# Fitting a minibinder to the strand edge of a lipoyl-binding domain

This site on the lipoyl-binding domain-containing protein of a Gemmatimonadota bacterium posed a mixed chemical problem. A strand edge offered backbone hydrogen bonds amid charged side chains, while a neighbouring patch of proline and methionines offered a greasy surface. A binder had to displace water from both without leaving polar groups unpaired.

Target sequence: MAGERIEVTVEDERDRAKPPQGRTGGAVAGGGTVRAPMPGLVLRVEVAEGQRVDAGAGLVVVEAMKMENELRAGRAAVVQKVHVAVGQAVEKGAPLVTLASPEP

Starting minibinder, 79 residues: PSEEEFLDFIAEVNREIARKIDREGLRLDEDRVLEIAERLARERNLDVSVRAERRDGDIYLYVRSDDYYQVMRIRPPAG

Co-folded model of the target and the binder:
Amino acid sequence: MAGERIEVTVEDERDRAKPPQGRTGGAVAGGGTVRAPMPGLVLRVEVAEGQRVDAGAGLVVVEAMKMENELRAGRAAVVQKVHVAVGQAVEKGAPLVTLASPEP
Amino acid sequence: PSEEEFLDFIAEVNREIARKIDREGLRLDEDRVLEIAERLARERNLDVSVRAERRDGDIYLYVRSDDYYQVMRIRPPAG
Repeated sequence: MAGERIEVTVEDERDRAKPPQGRTGGAVAGGGTVRAPMPGLVLRVEVAEGQRVDAGAGLVVVEAMKMENELRAGRAAVVQKVHVAVGQAVEKGAPLVTLASPEP
Repeated sequence: PSEEEFLDFIAEVNREIARKIDREGLRLDEDRVLEIAERLARERNLDVSVRAERRDGDIYLYVRSDDYYQVMRIRPPAG
């Protein structure tokens, strides 16, 4: 019946298993980390840590494929951290700016 | 759309526009850029707002969802 041996499969479960919701606490409007959509070069950083921004405010400009990609705040927020500097190369998914909810 | 879906969409739009510039050697206009973005959004069944306009000789493509907002500035070849 159990002629088959149970094998321990060592797979990297990161792709499947690790949606750990490390960012729980309710996605705060305007909160979260803005990330690079593709590899590119940071041309401009338009904000500083602690700065308040309105919806639509520009955050970082990344050059990729002969185009400038300006990532903007989707909602009003406070800039919590800037992860990049002008001239820095980034990969897809690299954090650029972390935003926090504006204070009530 | 989710963050991953939005970022993947943006990457695809960038690739398609870059390919059109390189392959055809044609100058893009705002209508062509808009068509590309709308097609890709439709193919992916994404709920995003896209608009394109020309400003000061450059094409601007605005892509927006409830939580994400990105603007692409496309500089046509110097003419």

The binder laid its third strand along target Glu68 to Arg72, and its first helix across target Pro37, Met38, Met65 and Met67. Every structure and outcome here was computed rather than measured, so the effects on binding are at best plausible estimates. Each mutant was built on and compared with the working design, the best found up to that point.

## The strand pair and the helix beside it

The first mutant, Arg15 to Tyr, Arg64 to Glu, Asp66 to Glu and Val71 to Tyr, scored far below the starting design. Val71 had paired with the backbone of target Glu70, whereas Tyr71 paired with target Arg72, and the pose shifted. Tyr15 added a contact with target Met38, but binder Gln70 lost its hydrogen bond to target Asn69. The slipped strand may have outweighed the new packing.

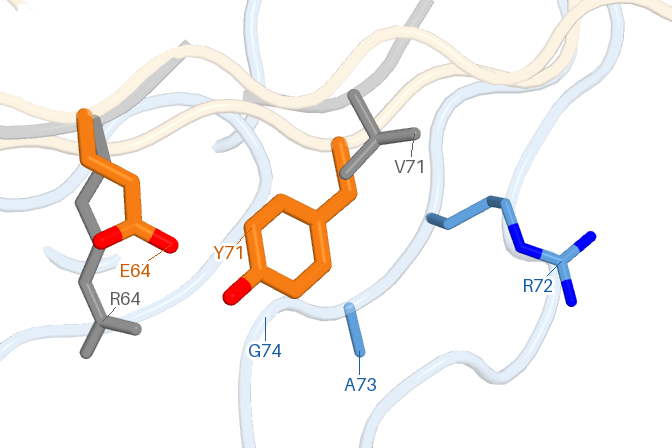
Val71 to Tyr and Arg64 to Glu near target Arg72, Ala73 and Gly74, with the old binder laid onto the new pose, old side chains gray, new ones orange and target residues blue. The close-ups each come from a single predicted structure, whose polar contacts are dashed; the text counts only contacts that most of the models share.

Leu7 to Met with Asp31 to Arg was predicted to bind better, and both entered the working design. Met7 kept leucine's contact with target Pro37 and also reached target Lys92, as a longer, flexible side chain can. Position 31, on the second helix, had no lasting contact either way, making methionine the likelier contributor, though the two were never separated.

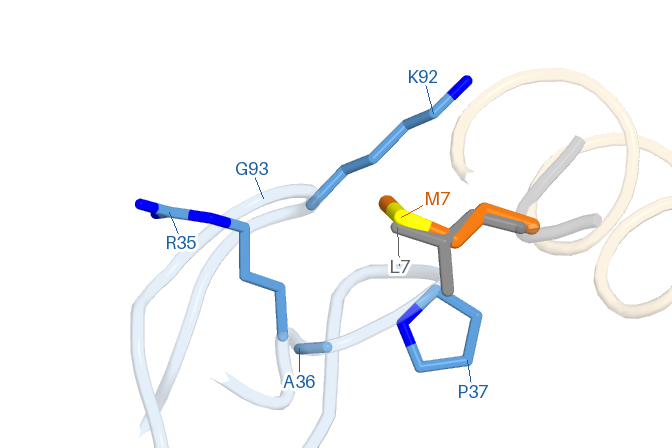
Leu7 to Met beside target Arg35, Pro37 and Lys92.

Ile17 to Val and Arg73 to Gly together scored far below the working design. Val17 still touched target Met67. Glycine, however, gave up arginine's packing and salt bridge with target Glu68, and its backbone bonded to target Glu70 instead. Binder Asp67 also lost its salt bridge to target Arg75, suggesting a disturbance along the whole strand.

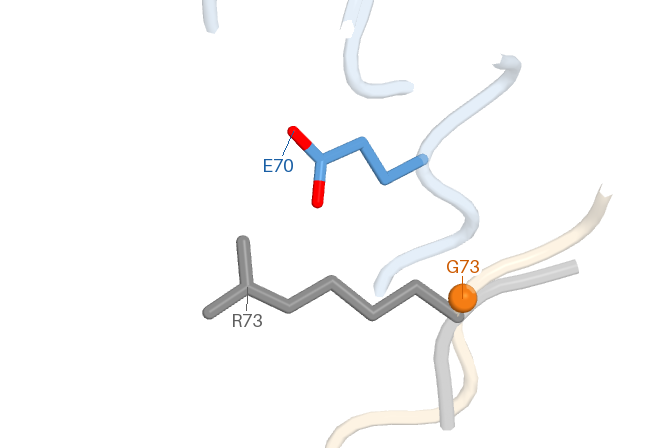
Arg73 to Gly with target Glu70, the old binder overlaid on the new pose.

With Glu3 to Gln and Gln70 to His, the next mutant scored above the working design and replaced it. Glu3 had only grazed target Thr33 and Arg35, while Gln3 hydrogen-bonded to their backbones, perhaps because an amide can donate where a carboxylate cannot. His70 preserved the hydrogen bond to target Asn69 and the contact with target Leu71, and added packing against the asparagine. Either substitution could have helped.

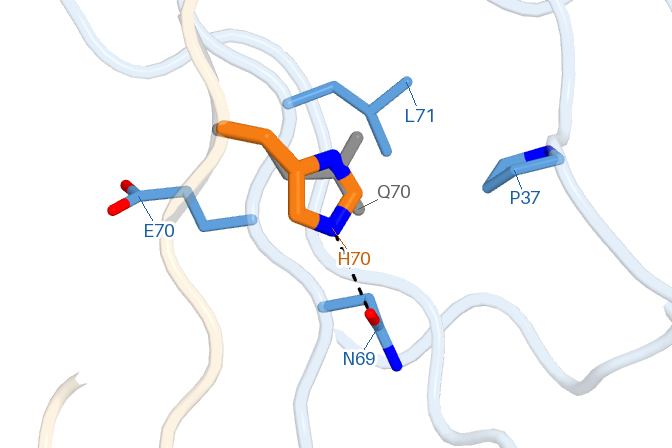
Gln70 to His among target Pro37, Asn69 and Leu71, the old binder overlaid on the new pose.

## Side chains facing target Met67 to Arg72

Ala11 to Thr, Ile17 to Asn, Arg64 to Tyr and Val71 to Ala were predicted to bind far worse in combination. Thr11 gained a hydrogen bond to the backbone of target Pro37, but binder Gln3 lost its bond to target Arg35, and position 64 lost its glancing contacts. Asn17 and Ala71 kept their partners. Plausibly, a polar amide suited target Met67 poorly and alanine covered less of target Arg72.

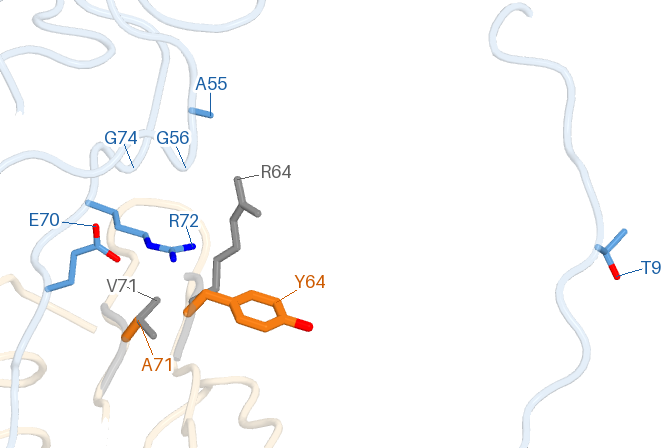
Val71 to Ala and Arg64 to Tyr, with target Ala55, Gly56, Glu70 and Arg72.

A mutant carrying Gln3 to Thr, Tyr68 to Ser, Tyr69 to Asp and Val71 to Tyr scored far below the working design. Thr3 lost glutamine's hydrogen bonds, and Ser68 made no lasting contact. Asp69 formed a salt bridge with target Arg72 but surrendered the backbone bond to it, along with packing on target Gly56. Tyr71 added a hydrogen bond to target Glu70, yet the new polar contacts apparently could not repay the losses.

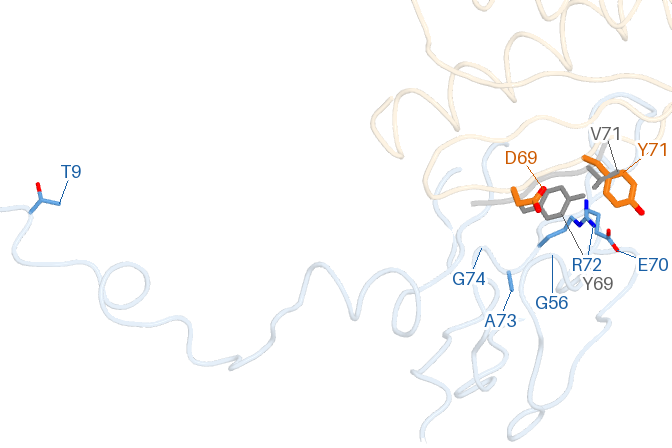
Tyr69 to Asp and Val71 to Tyr facing target Gly56, Glu70 and Arg72.

Ser49 to Lys with Ile74 to Val left predicted binding about the same, and neither was kept. Position 49 lay off the interface, and valine rested on target Met67 as isoleucine had, so the extra carbon seemed dispensable.

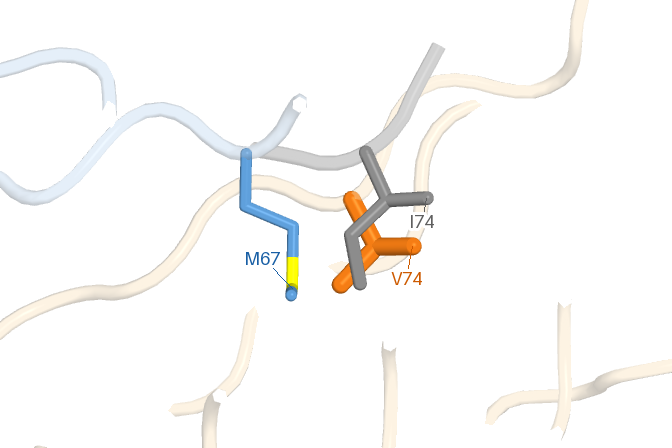
Ile74 to Val against target Met67.

Combining Ile10 to Leu, Arg64 to Leu, Asp66 to Thr and Arg73 to Trp gave a mutant predicted to bind far worse. Trp73 retained backbone pairing and packing with target Glu68, but its neutral ring could not form the salt bridge. Leu10 still met target Pro37, positions 64 and 66 contributed little contact, and binder Asn14 lost touch with target Met65. The missing charge was a reasonable suspect.

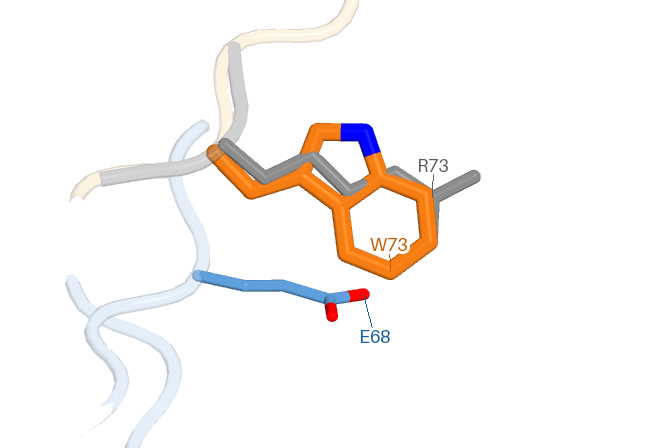
Arg73 to Trp beside target Glu68, the old binder overlaid on the new pose.

## The methionine patch and the binder's acidic loop

Asn14 to His, Ala41 to Arg, Arg54 to Met and Gly79 to Gln scored above the working design, and all were carried forward. Only position 14 contacted the target. Histidine kept asparagine's contacts with target Met38, Met65 and Met67 and its hydrogen bond to target Asn69, while also packing on target Ala64 and bonding to its backbone. Binder Arg15 let go of target Met65. A ring with polar nitrogens seemed well matched to this mixed surface, although the distant substitutions may have contributed.

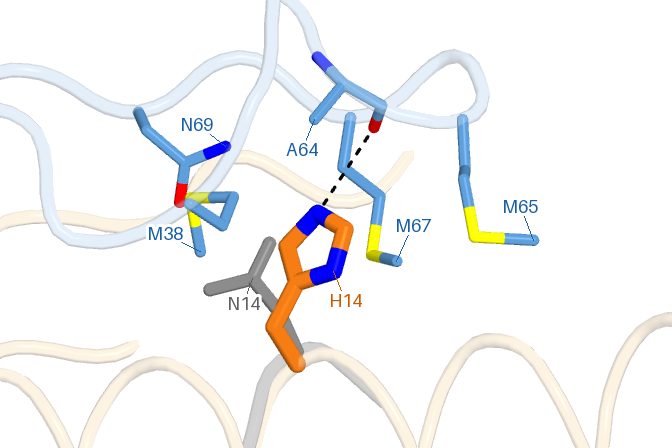
Asn14 to His among target Met38, Ala64, Met65, Met67 and Asn69.

The mutant with Pro1 to Met, His14 to Phe, Asp67 to Arg and Tyr69 to Lys was predicted to bind far worse. Phe14 preserved the packing but made neither of histidine's hydrogen bonds. Arg67 replaced the salt bridge to target Arg75 with a potentially repulsive charge, and Lys69 kept its backbone pairing but no longer lay against target Gly56 and Arg72. Position 1 stayed clear of the target. Any of these losses could have mattered.

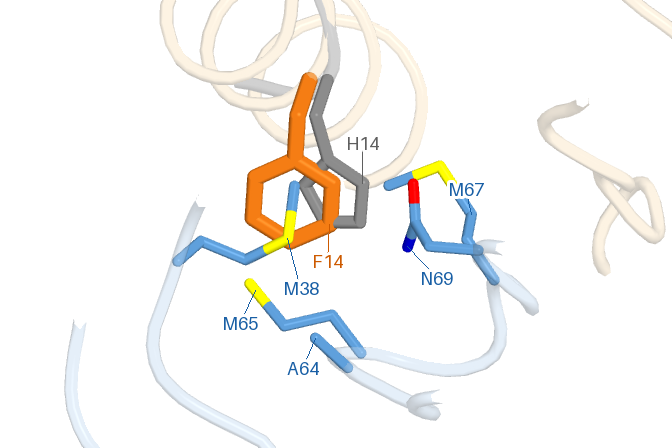
His14 to Phe with target Met38, Ala64, Met65, Met67 and Asn69.

Asp47 to Arg plus Asp66 to Gly scored about level with the working design, which stayed unchanged. Position 47 had no stable target contact, and position 66 only brushed the surface. Neighbouring Asp67 gained packing against target Arg75 without evident benefit.

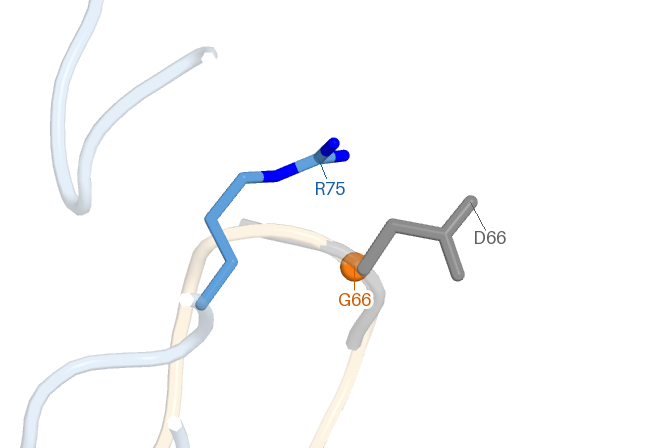
Asp66 to Gly near target Arg75.

## The helix face, the third strand and the outer surface

Ala11 to Met, Ala18 to Leu, Asp66 to Gly and Val71 to Ile scored below the working design. Met11 reached target Lys92, Leu18 extended from target Met65 to Met67, Ile71 kept valine's contacts, and Gly66 remained peripheral. However, binder His14 lost its hydrogen bond to target Asn69, so the added bulk may have nudged the helix out of position.

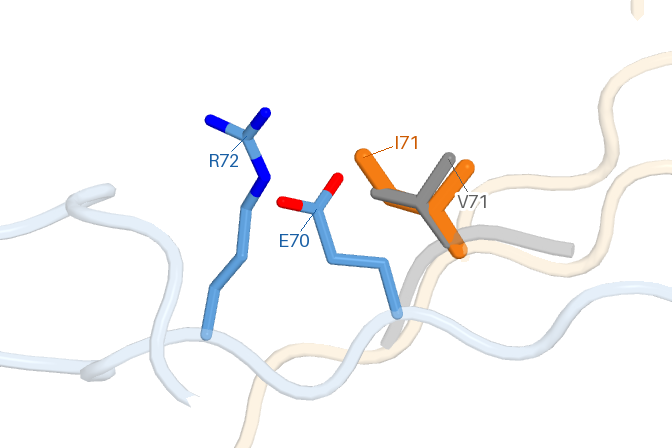
Val71 to Ile opposite target Glu70 and Arg72.

Pairing Ile17 to Leu with Tyr69 to Pro made predicted binding far worse. Leu17 still met target Met67. Pro69 retained a backbone bond and packing with target Arg72, but exchanged contact with target Gly56 for Ala73 and Gly74. Proline lacks tyrosine's broad face and restricts the backbone, either of which might have hurt this strand.

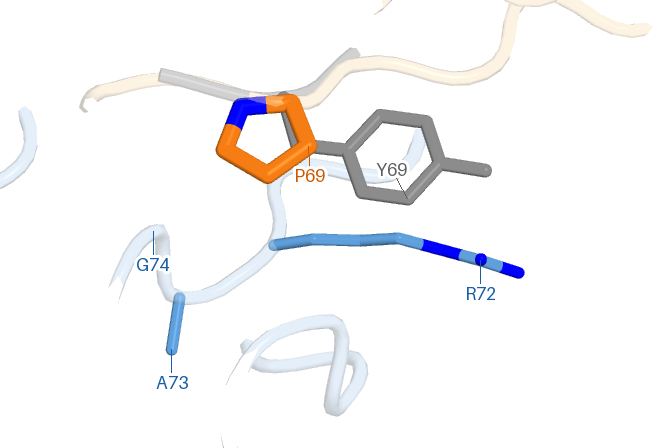
Tyr69 to Pro by target Arg72, Ala73 and Gly74, the old binder overlaid on the new pose.

Asp47 to Arg with Ser49 to Ala was predicted to bind about as well as the working design and was not adopted. Neither position engaged the target before or after, consistent with a tolerant surface.

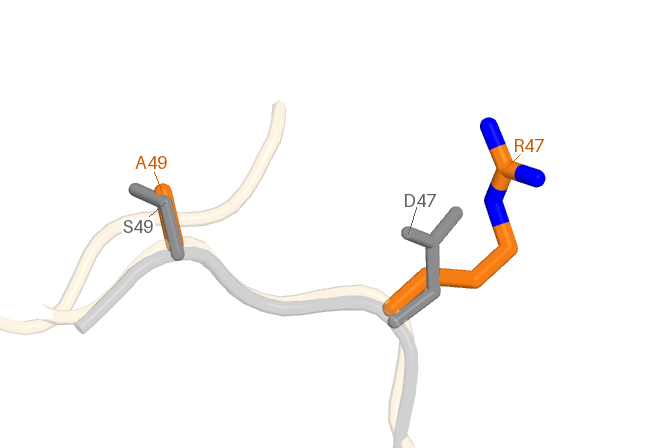
Asp47 to Arg and Ser49 to Ala, with no target residue near enough to draw.

Ile10 to Val and Met72 to Arg put the score far below that of the working design. Val10 stayed on target Pro37. The new arginine kept methionine's contact with target Met67 and added a hydrogen bond to target Asn69, while binder His70 lost its packing on target Leu71. Sheltering a charge beside the methionine patch may have cost more than the bond returned.

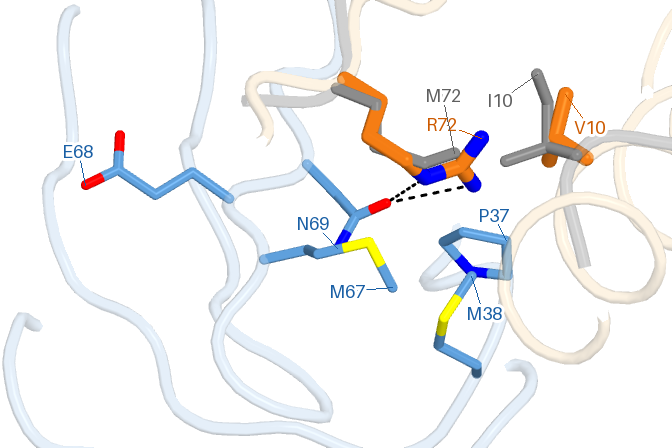
Met72 to Arg and Ile10 to Val, with target Pro37, Met38, Met67 and Asn69.

A mutant bearing Ile10 to Leu, Arg64 to Tyr, Asp67 to Val and Arg73 to Lys was predicted to bind far worse. Leu10 remained on target Pro37, and Tyr64 made no lasting contact. Val67 traded the salt bridge to target Arg75 for packing on target Val28. Lys73 still paired and packed with target Glu68 but formed no salt bridge, perhaps for lack of arginine's reach. Binder His14 also lost its bond to target Asn69.

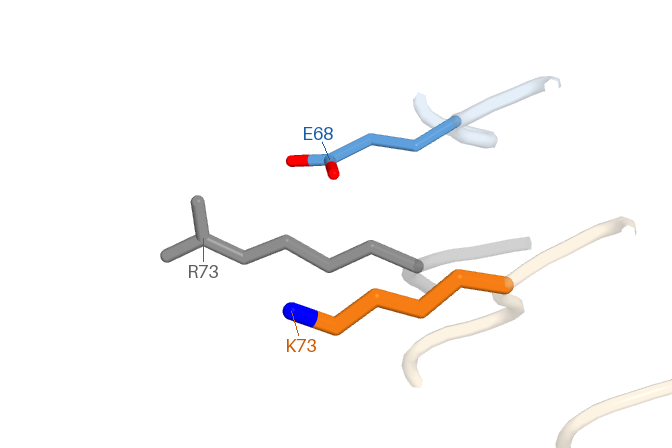
Arg73 to Lys beside target Glu68.

## The whole interface

The best design carried Glu3 to Gln, Leu7 to Met, Asn14 to His, Asp31 to Arg, Ala41 to Arg, Arg54 to Met, Gln70 to His and Gly79 to Gln. It scored far above the start, with a confidently predicted interface.

Final sequence: PSQEEFMDFIAEVHREIARKIDREGLRLDERRVLEIAERLRRERNLDVSVRAEMRDGDIYLYVRSDDYYHVMRIRPPAQ

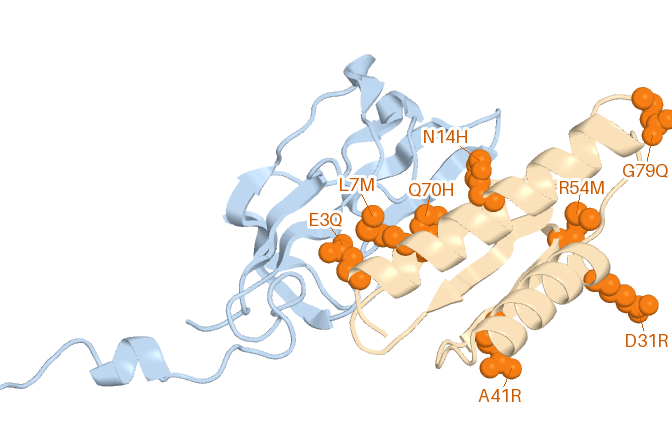
The final complex, with the target pale blue, the binder pale orange and side chains that differ from the start as orange spheres.

Because substitutions came in groups, preferences at single positions remained inferences. On the helix, the predictions favored a hydrogen-bond donor at position 3, flexible hydrophobic Met7 and Ile10 over target Pro37, and acidic Asp8 opposite target Lys92. At the methionine patch they favored His14, which both packed and hydrogen-bonded, flanked by nonpolar Ile17 and Ala18.

Along the strand, they favored undisturbed backbone pairing with aromatic Tyr69, polar His70, compact Val71 and hydrophobic residues at 72 and 74. Salt bridges held both ends: binder Asp67 met target Arg75, while binder Arg73 and Arg75 met target Glu68. The predictions disfavored mutants that lost the bridges at 67 or 73, replaced Tyr69, resized Val71, put a charge at 72 or sacrificed the hydrogen bonds of His14, even when new contacts appeared elsewhere.